# Nanobody variants against the helical face of an XRE family transcriptional regulator

The nanobody covered a largely helical surface of its target, an XRE family transcriptional regulator, where aromatic and aliphatic side chains lay among charged ones. All structures and effects described here were computed from models of the interface, not measured.

Target sequence: MKTLDSFVEEYERIQPEMDVIRAIVDARISQNLTQKQLAERTGINQADISKLENGTRNPSLNLLKRLAEGMGMVLKIEFVPKAKV

Starting nanobody sequence: QVQLVESGGGLVQPGGSLRLSCAASGFTISSYLTTWVRQAPGKGPEWIAVIFESGNIYRTDSTKGRFTISRDNAKNTLYLQMTSLKPEDTALYYCAKEDSSERLTMYRGPGTQVTVSS

Predicted starting complex, target first:
């Protein structure tokens, strides 16, 4: 059953964190990199990459830049207007 | 038709354990973000844990590591392993699936009641 009301509001609150995590994981997998290989490319501790990917650690902008560079990717950030209800 | 059916809830004493199951049909569970959410009486929904398509897991702090999400792709089933249960964990627990066409929309089941009482 689809849910749009209070469930949507709660999802909106946590979605930016989940979107960042999904983007990091998807980007790493798309480049056929393990967490260890990404750690080697970026100089970031593999344990810290694991913490980023499970949401235990909130990444700084600088850390996101280092991850993008290590994956050979461009970091793009957008603010999108909310749709009217 | 997309369906999610939760089971495994019940009455349990504080400190106890339960494993909730969410049987999925009408879609392949590993192809979508799936999640466990709970709602206590008089409160809004509270997100517990997410498992992404990749198998990667995101977990909120609210359960302090006592709850673990997992899935069995062969059985097309999502699980929530709960330990060290407390009265404040009393709630309706339901699983949910992200809609492929709309990121703010989730499919969910009817839920399974968990009651933690001394």
């Amino acid at each position: 059953m689809k849910t749009l009301d209070s469930f949507v509001e709660e999802y909106e609150r946590i979605q930016p964190e989940m979107d960042v995590i999904r983007a990091i994981v998807d980007a790493r997998i798309s480049q056929n990199l393990t967490q260890k290989q990404l750690a080697e490319r970026t100089g970031i501790n593999q344990a810290d990459i694991s913490k980023l990917e499970n949401g235990t650690r909130n990444p700084s902008l600088n850390l996101l830049k280092r991850l993008a560079e290590g994956m050979g990717m461009v970091l793009k950030i957008e603010f999108v207007p909310k749709a009217k209800v | 038709q997309v369906q999610l059916v939760e089971s495994g809830g019940g009455l349990v004493q504080p400190g106890g354990s339960l494993r909730l199951s969410c049987a999925a049909s009408g879609f392949t569970i590993s192809s979508y973000l799936t999640t466990w959410v709970r709602q206590a009486p008089g409160k809004g929904p509270e997100w517990i844990a997410v498992i992404f398509e990749s198998g990667n897991i995101y977990r909120t702090d609210s359960t302090k590591g006592r709850f673990t999400i997992s899935r069995d792709n062969a059985k097309n089933t999502l699980y929530l392993q709960m330990t060290s249960l407390k009265p404040e964990d009393t709630a309706l627990y339901y699983c949910a699936k992200e809609d492929s066409s709309e990121r703010l929309t989730m499919y969910r089941g009817p839920g399974t009641q968990v009651t933690v009482s001394s």

Numbering is sequential along each chain and follows no antibody scheme. Each mutant carried one change to the nanobody, made on the best design so far and compared with it.

## The CDR3 and CDR1 loops

The first mutant had tyrosine in place of Arg103, a CDR3 residue that lay against target Gln15 and formed a salt bridge with target Asp19. Predicted affinity was neither raised nor lowered, and arginine was retained. Tyrosine still met Gln15 but lost the salt bridge, suggesting that this charge pair contributed little.

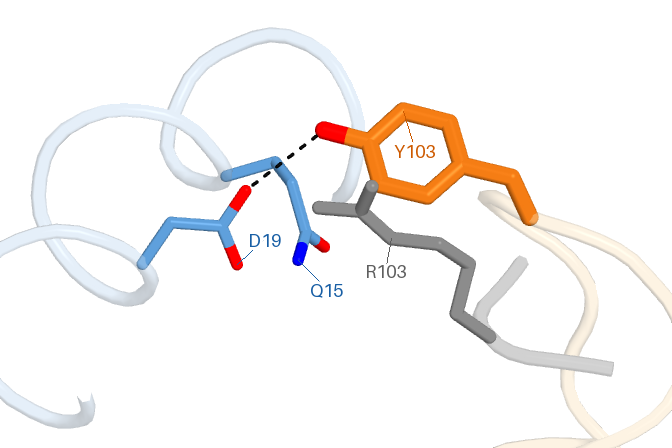
Tyrosine (orange) in place of Arg103 (gray), with target Gln15 and Asp19 (blue). These views use one predicted model apiece and draw its polar contacts as dashes; the text counts only contacts that most of the models share.

Aspartate in place of Leu33 altered a CDR1 side chain that only grazed target Tyr11 and Arg22. According to the model, this likely diminished binding, so leucine stayed. The mutant could not be placed reliably on the target, leaving no contacts to explain the loss.

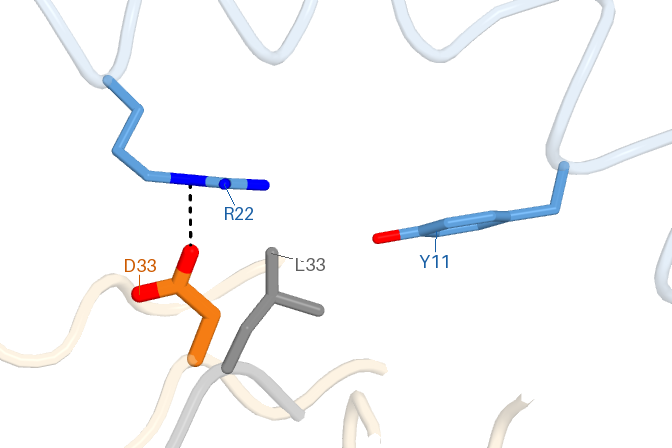
Aspartate in place of Leu33, with target Tyr11 and Arg22.

Serine was tried in place of Leu104, which rested on target Glu12. Under this change, predicted affinity went up, and the mutant became the best design so far. Serine kept the Glu12 contact and added a hydrogen bond to target Gln15. A small polar side chain probably suited these polar neighbors better than leucine did.

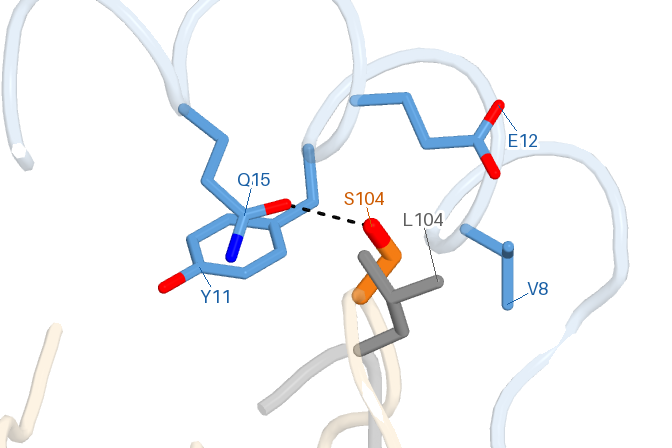
Serine in place of Leu104, with target Val8, Tyr11, Glu12 and Gln15.

## CDR2 and the surface around target Ile21

Threonine in place of Tyr58 removed a side chain that hydrogen-bonded to target Glu17 and lay across Glu17, Met18, Ile21 and Gly55. Binding was predicted to be neither stronger nor weaker, and the change was not kept. Threonine touched target Ile21 and Asn54, while new contacts from other binder residues may have offset those lost with the ring.

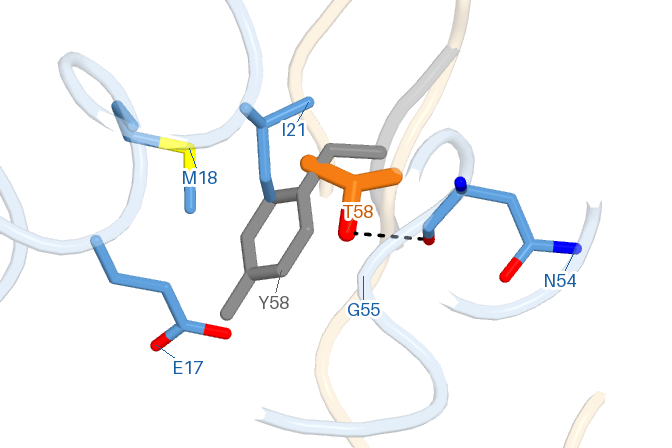
Threonine in place of Tyr58, with target Glu17, Met18, Ile21, Asn54 and Gly55.

Valine in place of Tyr58 removed the same ring and its bond to target Glu17. The model suggested higher affinity than before, and this mutant became the best design so far. Valine fitted against target Met18, Ile21 and Asn54, and binder Trp47 also reached Met18, although binder Ser104 lost its hydrogen bond. Valine resembles threonine with a methyl for the hydroxyl, so its advantage probably lay in nonpolar packing.

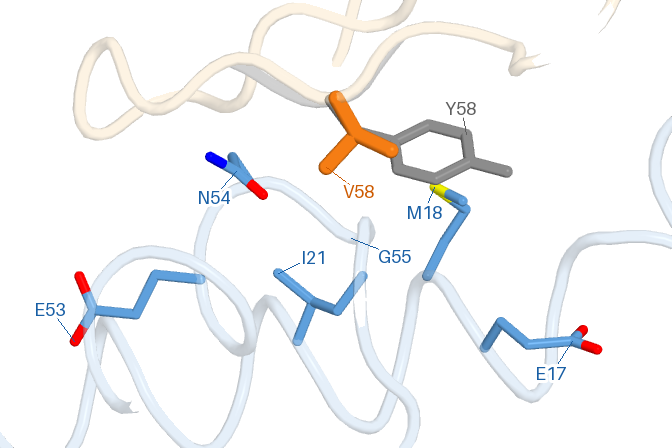
Valine in place of Tyr58, with target Glu17, Met18, Ile21, Glu53, Asn54 and Gly55.

Another mutant had lysine in place of Asn56, which touched target Val25 and hydrogen-bonded to the backbone of target Glu53. Relative to the best design so far, computed affinity was lowered, and asparagine stayed. Lysine reached both residues without making that bond, and the salt bridge from binder Arg103 also disappeared. The missing backbone bond was a plausible cause.

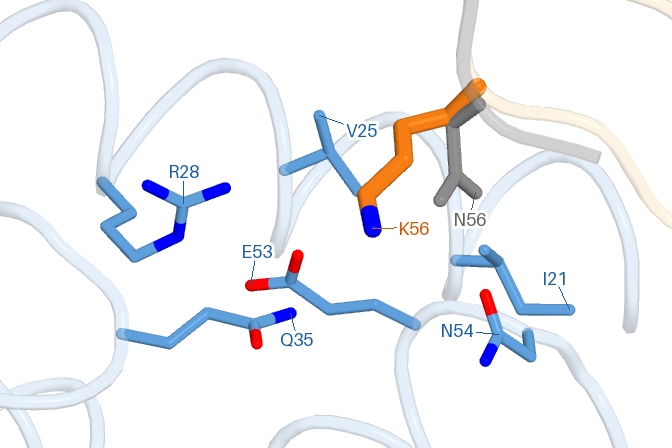
Lysine in place of Asn56, with target Ile21, Val25, Arg28, Gln35, Glu53 and Asn54.

Glutamate was introduced in place of Phe52, whose ring lay against target Met18, Ile21 and Arg22. By the model's account, this greatly diminished binding, and the change was dropped. No dependable bound arrangement emerged. A carboxylate was presumably a poor substitute for a ring over methionine and isoleucine, even with an arginine nearby.

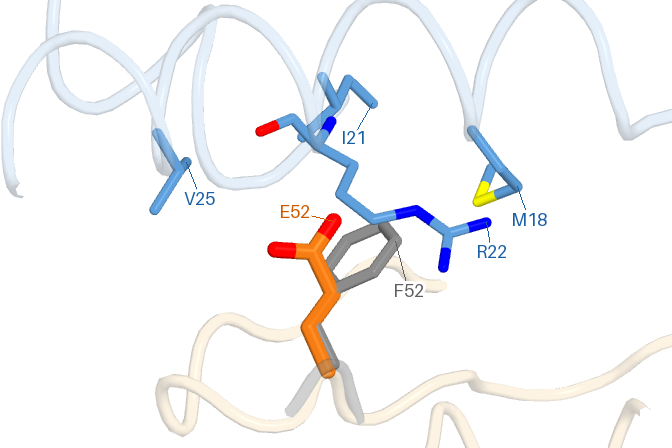
Glutamate in place of Phe52, laid onto the earlier design's pose, with target Met18, Ile21, Arg22 and Val25.

## Contacts from target Phe7 to Val25

Phenylalanine was tested in place of Met106, a CDR3 residue that touched target Tyr11 and shared a backbone hydrogen bond with target Thr3. Predicted affinity went down, so methionine was kept. The ring met target Phe7 and Tyr11, but the Thr3 bond vanished, binder Trp47 left target Glu10, and binder Tyr94 left Phe7. The rigid ring may have disturbed packing that flexible methionine allowed.

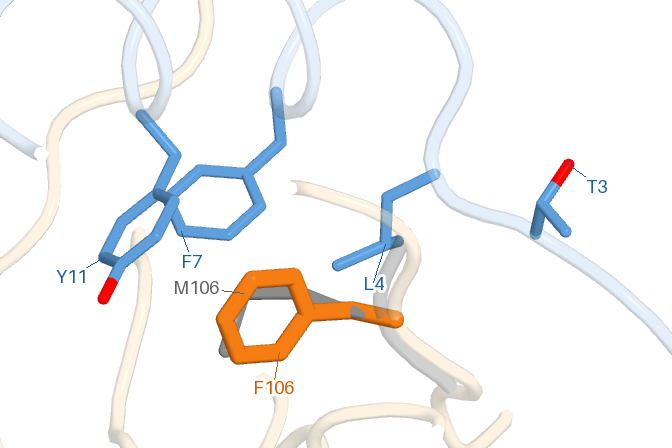
Phenylalanine in place of Met106, with target Thr3, Leu4, Phe7 and Tyr11.

Phenylalanine in place of Asn56 replaced the amide that sat by target Val25 and bonded to the target Glu53 backbone. The expected effect was much weaker binding, and the mutant was set aside. Its placement was too uncertain to interpret, although a phenyl ring could not have supplied the same hydrogen bond.

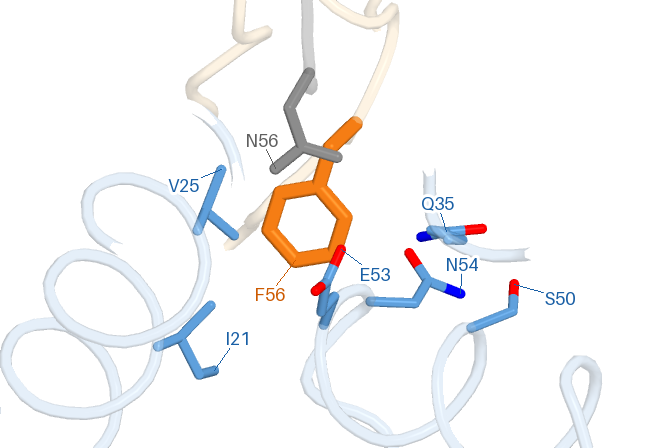
Phenylalanine in place of Asn56, with target Ile21, Val25, Gln35, Ser50, Glu53 and Asn54.

Tyrosine was tried in place of Thr35, a CDR1 residue with no consistent target contact. The model indicated higher affinity, making this mutant the best design so far. The new ring reached target Tyr11, and binder Gln39 gained contact with target Phe7. The larger side chain probably filled space that threonine had left open.

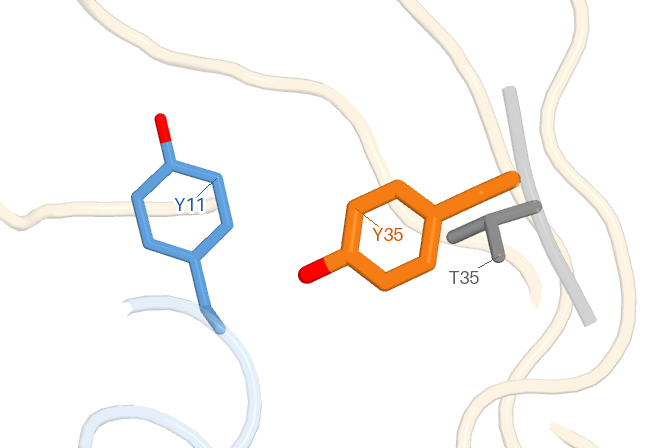
Tyrosine in place of Thr35, with target Tyr11.

## Acidic residues of CDR3

One mutant carried glycine in place of Glu102, which had no lasting contact with the target. Computed affinity was neither raised nor lowered, and glutamate remained. Glycine made no steady contact either, consistent with a position outside the interface.

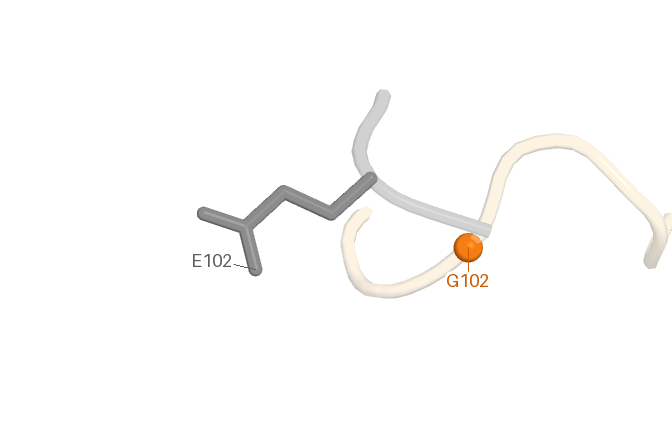
Glycine in place of Glu102, with the old binder laid onto the new pose and no target residue close enough to draw.

Aspartate in place of Glu98 shortened a side chain that touched and hydrogen-bonded to target Tyr11 and formed a salt bridge with target Arg22, near the like charge of target Asp19. The model pointed to sharply diminished binding, so glutamate was retained. Aspartate kept the interactions with Tyr11 and Arg22, and the contacts therefore did not explain the drop. Maintaining them with a shorter reach may have imposed strain.

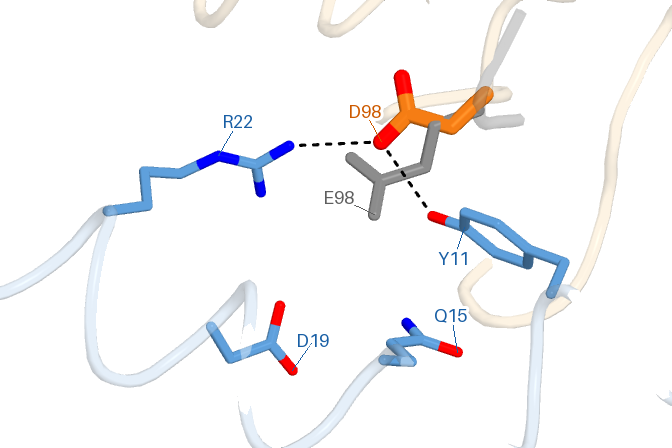
Aspartate in place of Glu98, with target Tyr11, Gln15, Asp19 and Arg22.

## CDR2 near target Met18 and Asn54

Histidine was examined in place of Asn56, the neighbor of target Val25 and hydrogen-bond partner of the target Glu53 backbone. Predicted affinity held steady, and asparagine stayed. Histidine preserved both interactions. Together with the lysine and phenylalanine mutants, this suggested that the position needed a donor suitably placed for the backbone bond.

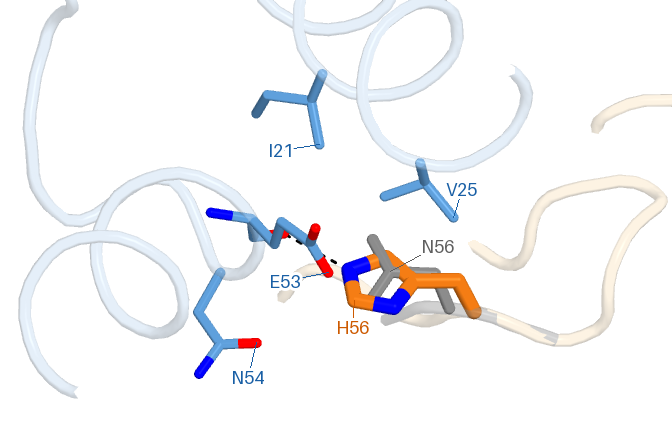
Histidine in place of Asn56, with target Ile21, Val25, Glu53 and Asn54.

Serine was introduced in place of Val58, which sat against target Met18, Ile21 and Asn54. The predicted effect was far weaker binding, and valine was kept. Serine hydrogen-bonded to the Asn54 backbone but gave up the packing, and binder Asn56 lost touch with target Val25. As tyrosine, threonine and valine had all reached Ile21, serine was probably too small and polar for this patch.

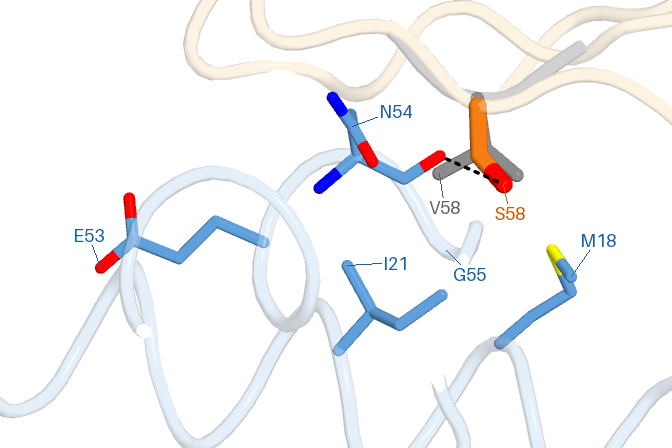
Serine in place of Val58, with target Met18, Ile21, Glu53, Asn54 and Gly55.

Phenylalanine in place of Val50 enlarged a side chain that rested on target Met18. The model suggested lower affinity than before, and the change was discarded. The ring touched target Tyr11, Ile14 and Met18, but binder Trp47 lost its Met18 contact and its backbone hydrogen bond to target Glu10. The added bulk may have crowded the tryptophan.

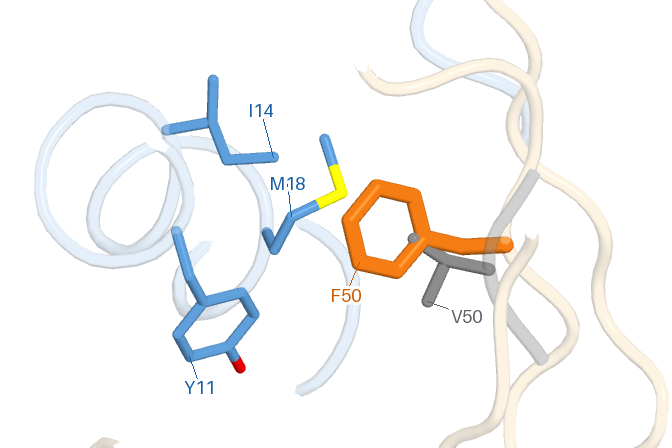
Phenylalanine in place of Val50, with target Tyr11, Ile14 and Met18.

Another mutant had serine in place of Arg59, which only brushed target Asn54. Relative to the best design so far, predicted affinity was about the same, and arginine remained. Serine's contact was equally marginal, so neither side chain appeared to contribute much.

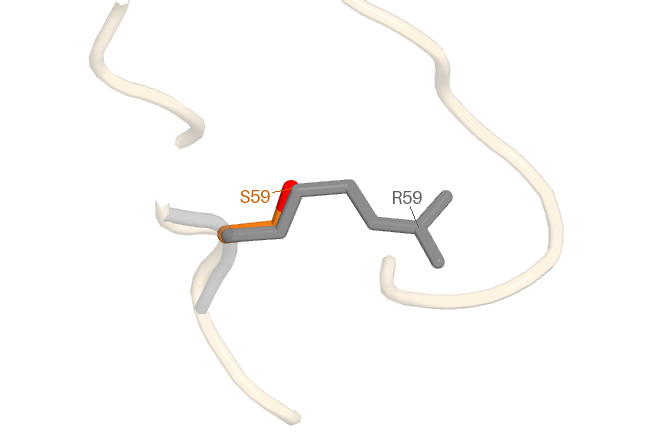
Serine in place of Arg59, with no target residue close enough to draw.

## The middle of CDR3

Glycine was tested in place of Ser101, which made no stable target contact. According to the model, this likely had no effect on binding, and serine stayed. Glycine also failed to engage the target, and a new contact between binder Thr105 and target Lys2 brought no evident benefit.

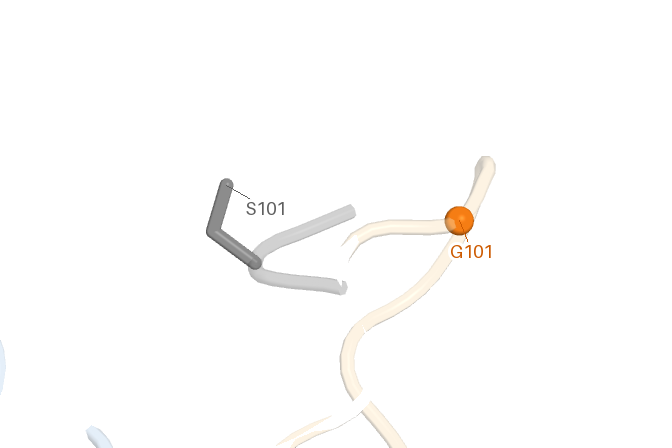
Glycine in place of Ser101, with the old binder laid onto the new pose and no target residue close enough to draw.

## The whole interface

The best design overall combined serine in place of Leu104, valine in place of Tyr58 and tyrosine in place of Thr35. Its predicted binding was far better than that of the starting nanobody, and its interface was modeled with moderate confidence.

Final nanobody sequence: QVQLVESGGGLVQPGGSLRLSCAASGFTISSYLTYWVRQAPGKGPEWIAVIFESGNIVRTDSTKGRFTISRDNAKNTLYLQMTSLKPEDTALYYCAKEDSSERSTMYRGPGTQVTVSS

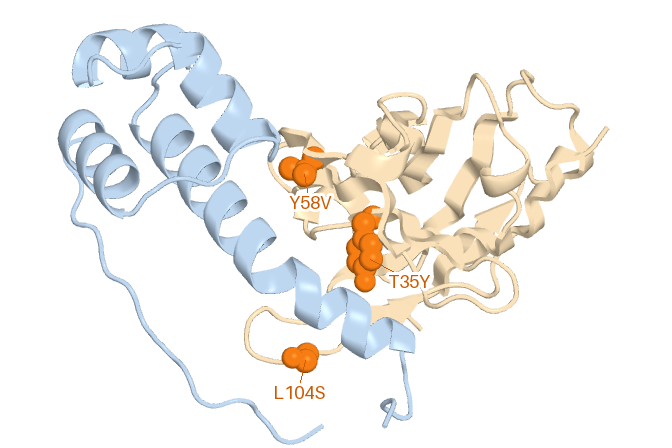
The final complex, with the target in pale blue, the binder in pale orange and side chains that differ from the start as orange spheres.

The predictions favored a binder that covered the target's nonpolar side chains closely without crowding them. In CDR2, this meant an aromatic ring at position 52 and compact hydrophobic residues at 50 and 58, together covering target Met18 and Ile21. Target Tyr11 was best served by tyrosine at binder position 35 and flexible methionine at 106. In the binder framework, which was not varied, Val37, Gln39, Pro45, Tyr94 and Arg108 surrounded target Phe7, while Trp47 met target Glu10, Ile14 and Met18.

Among the binder's polar positions, the predictions favored the full reach of glutamate at 98 toward target Tyr11 and Arg22, asparagine or histidine at 56 for the target Glu53 backbone, and small, polar serine at 104 beside target Glu12. Binder positions 59, 101, 102 and 103 tolerated the changes tried, without gain. The models argued against acidic residues at 33 and 52, phenylalanine at 50, 56 and 106, lysine at 56, serine at 58 and the shorter aspartate at 98.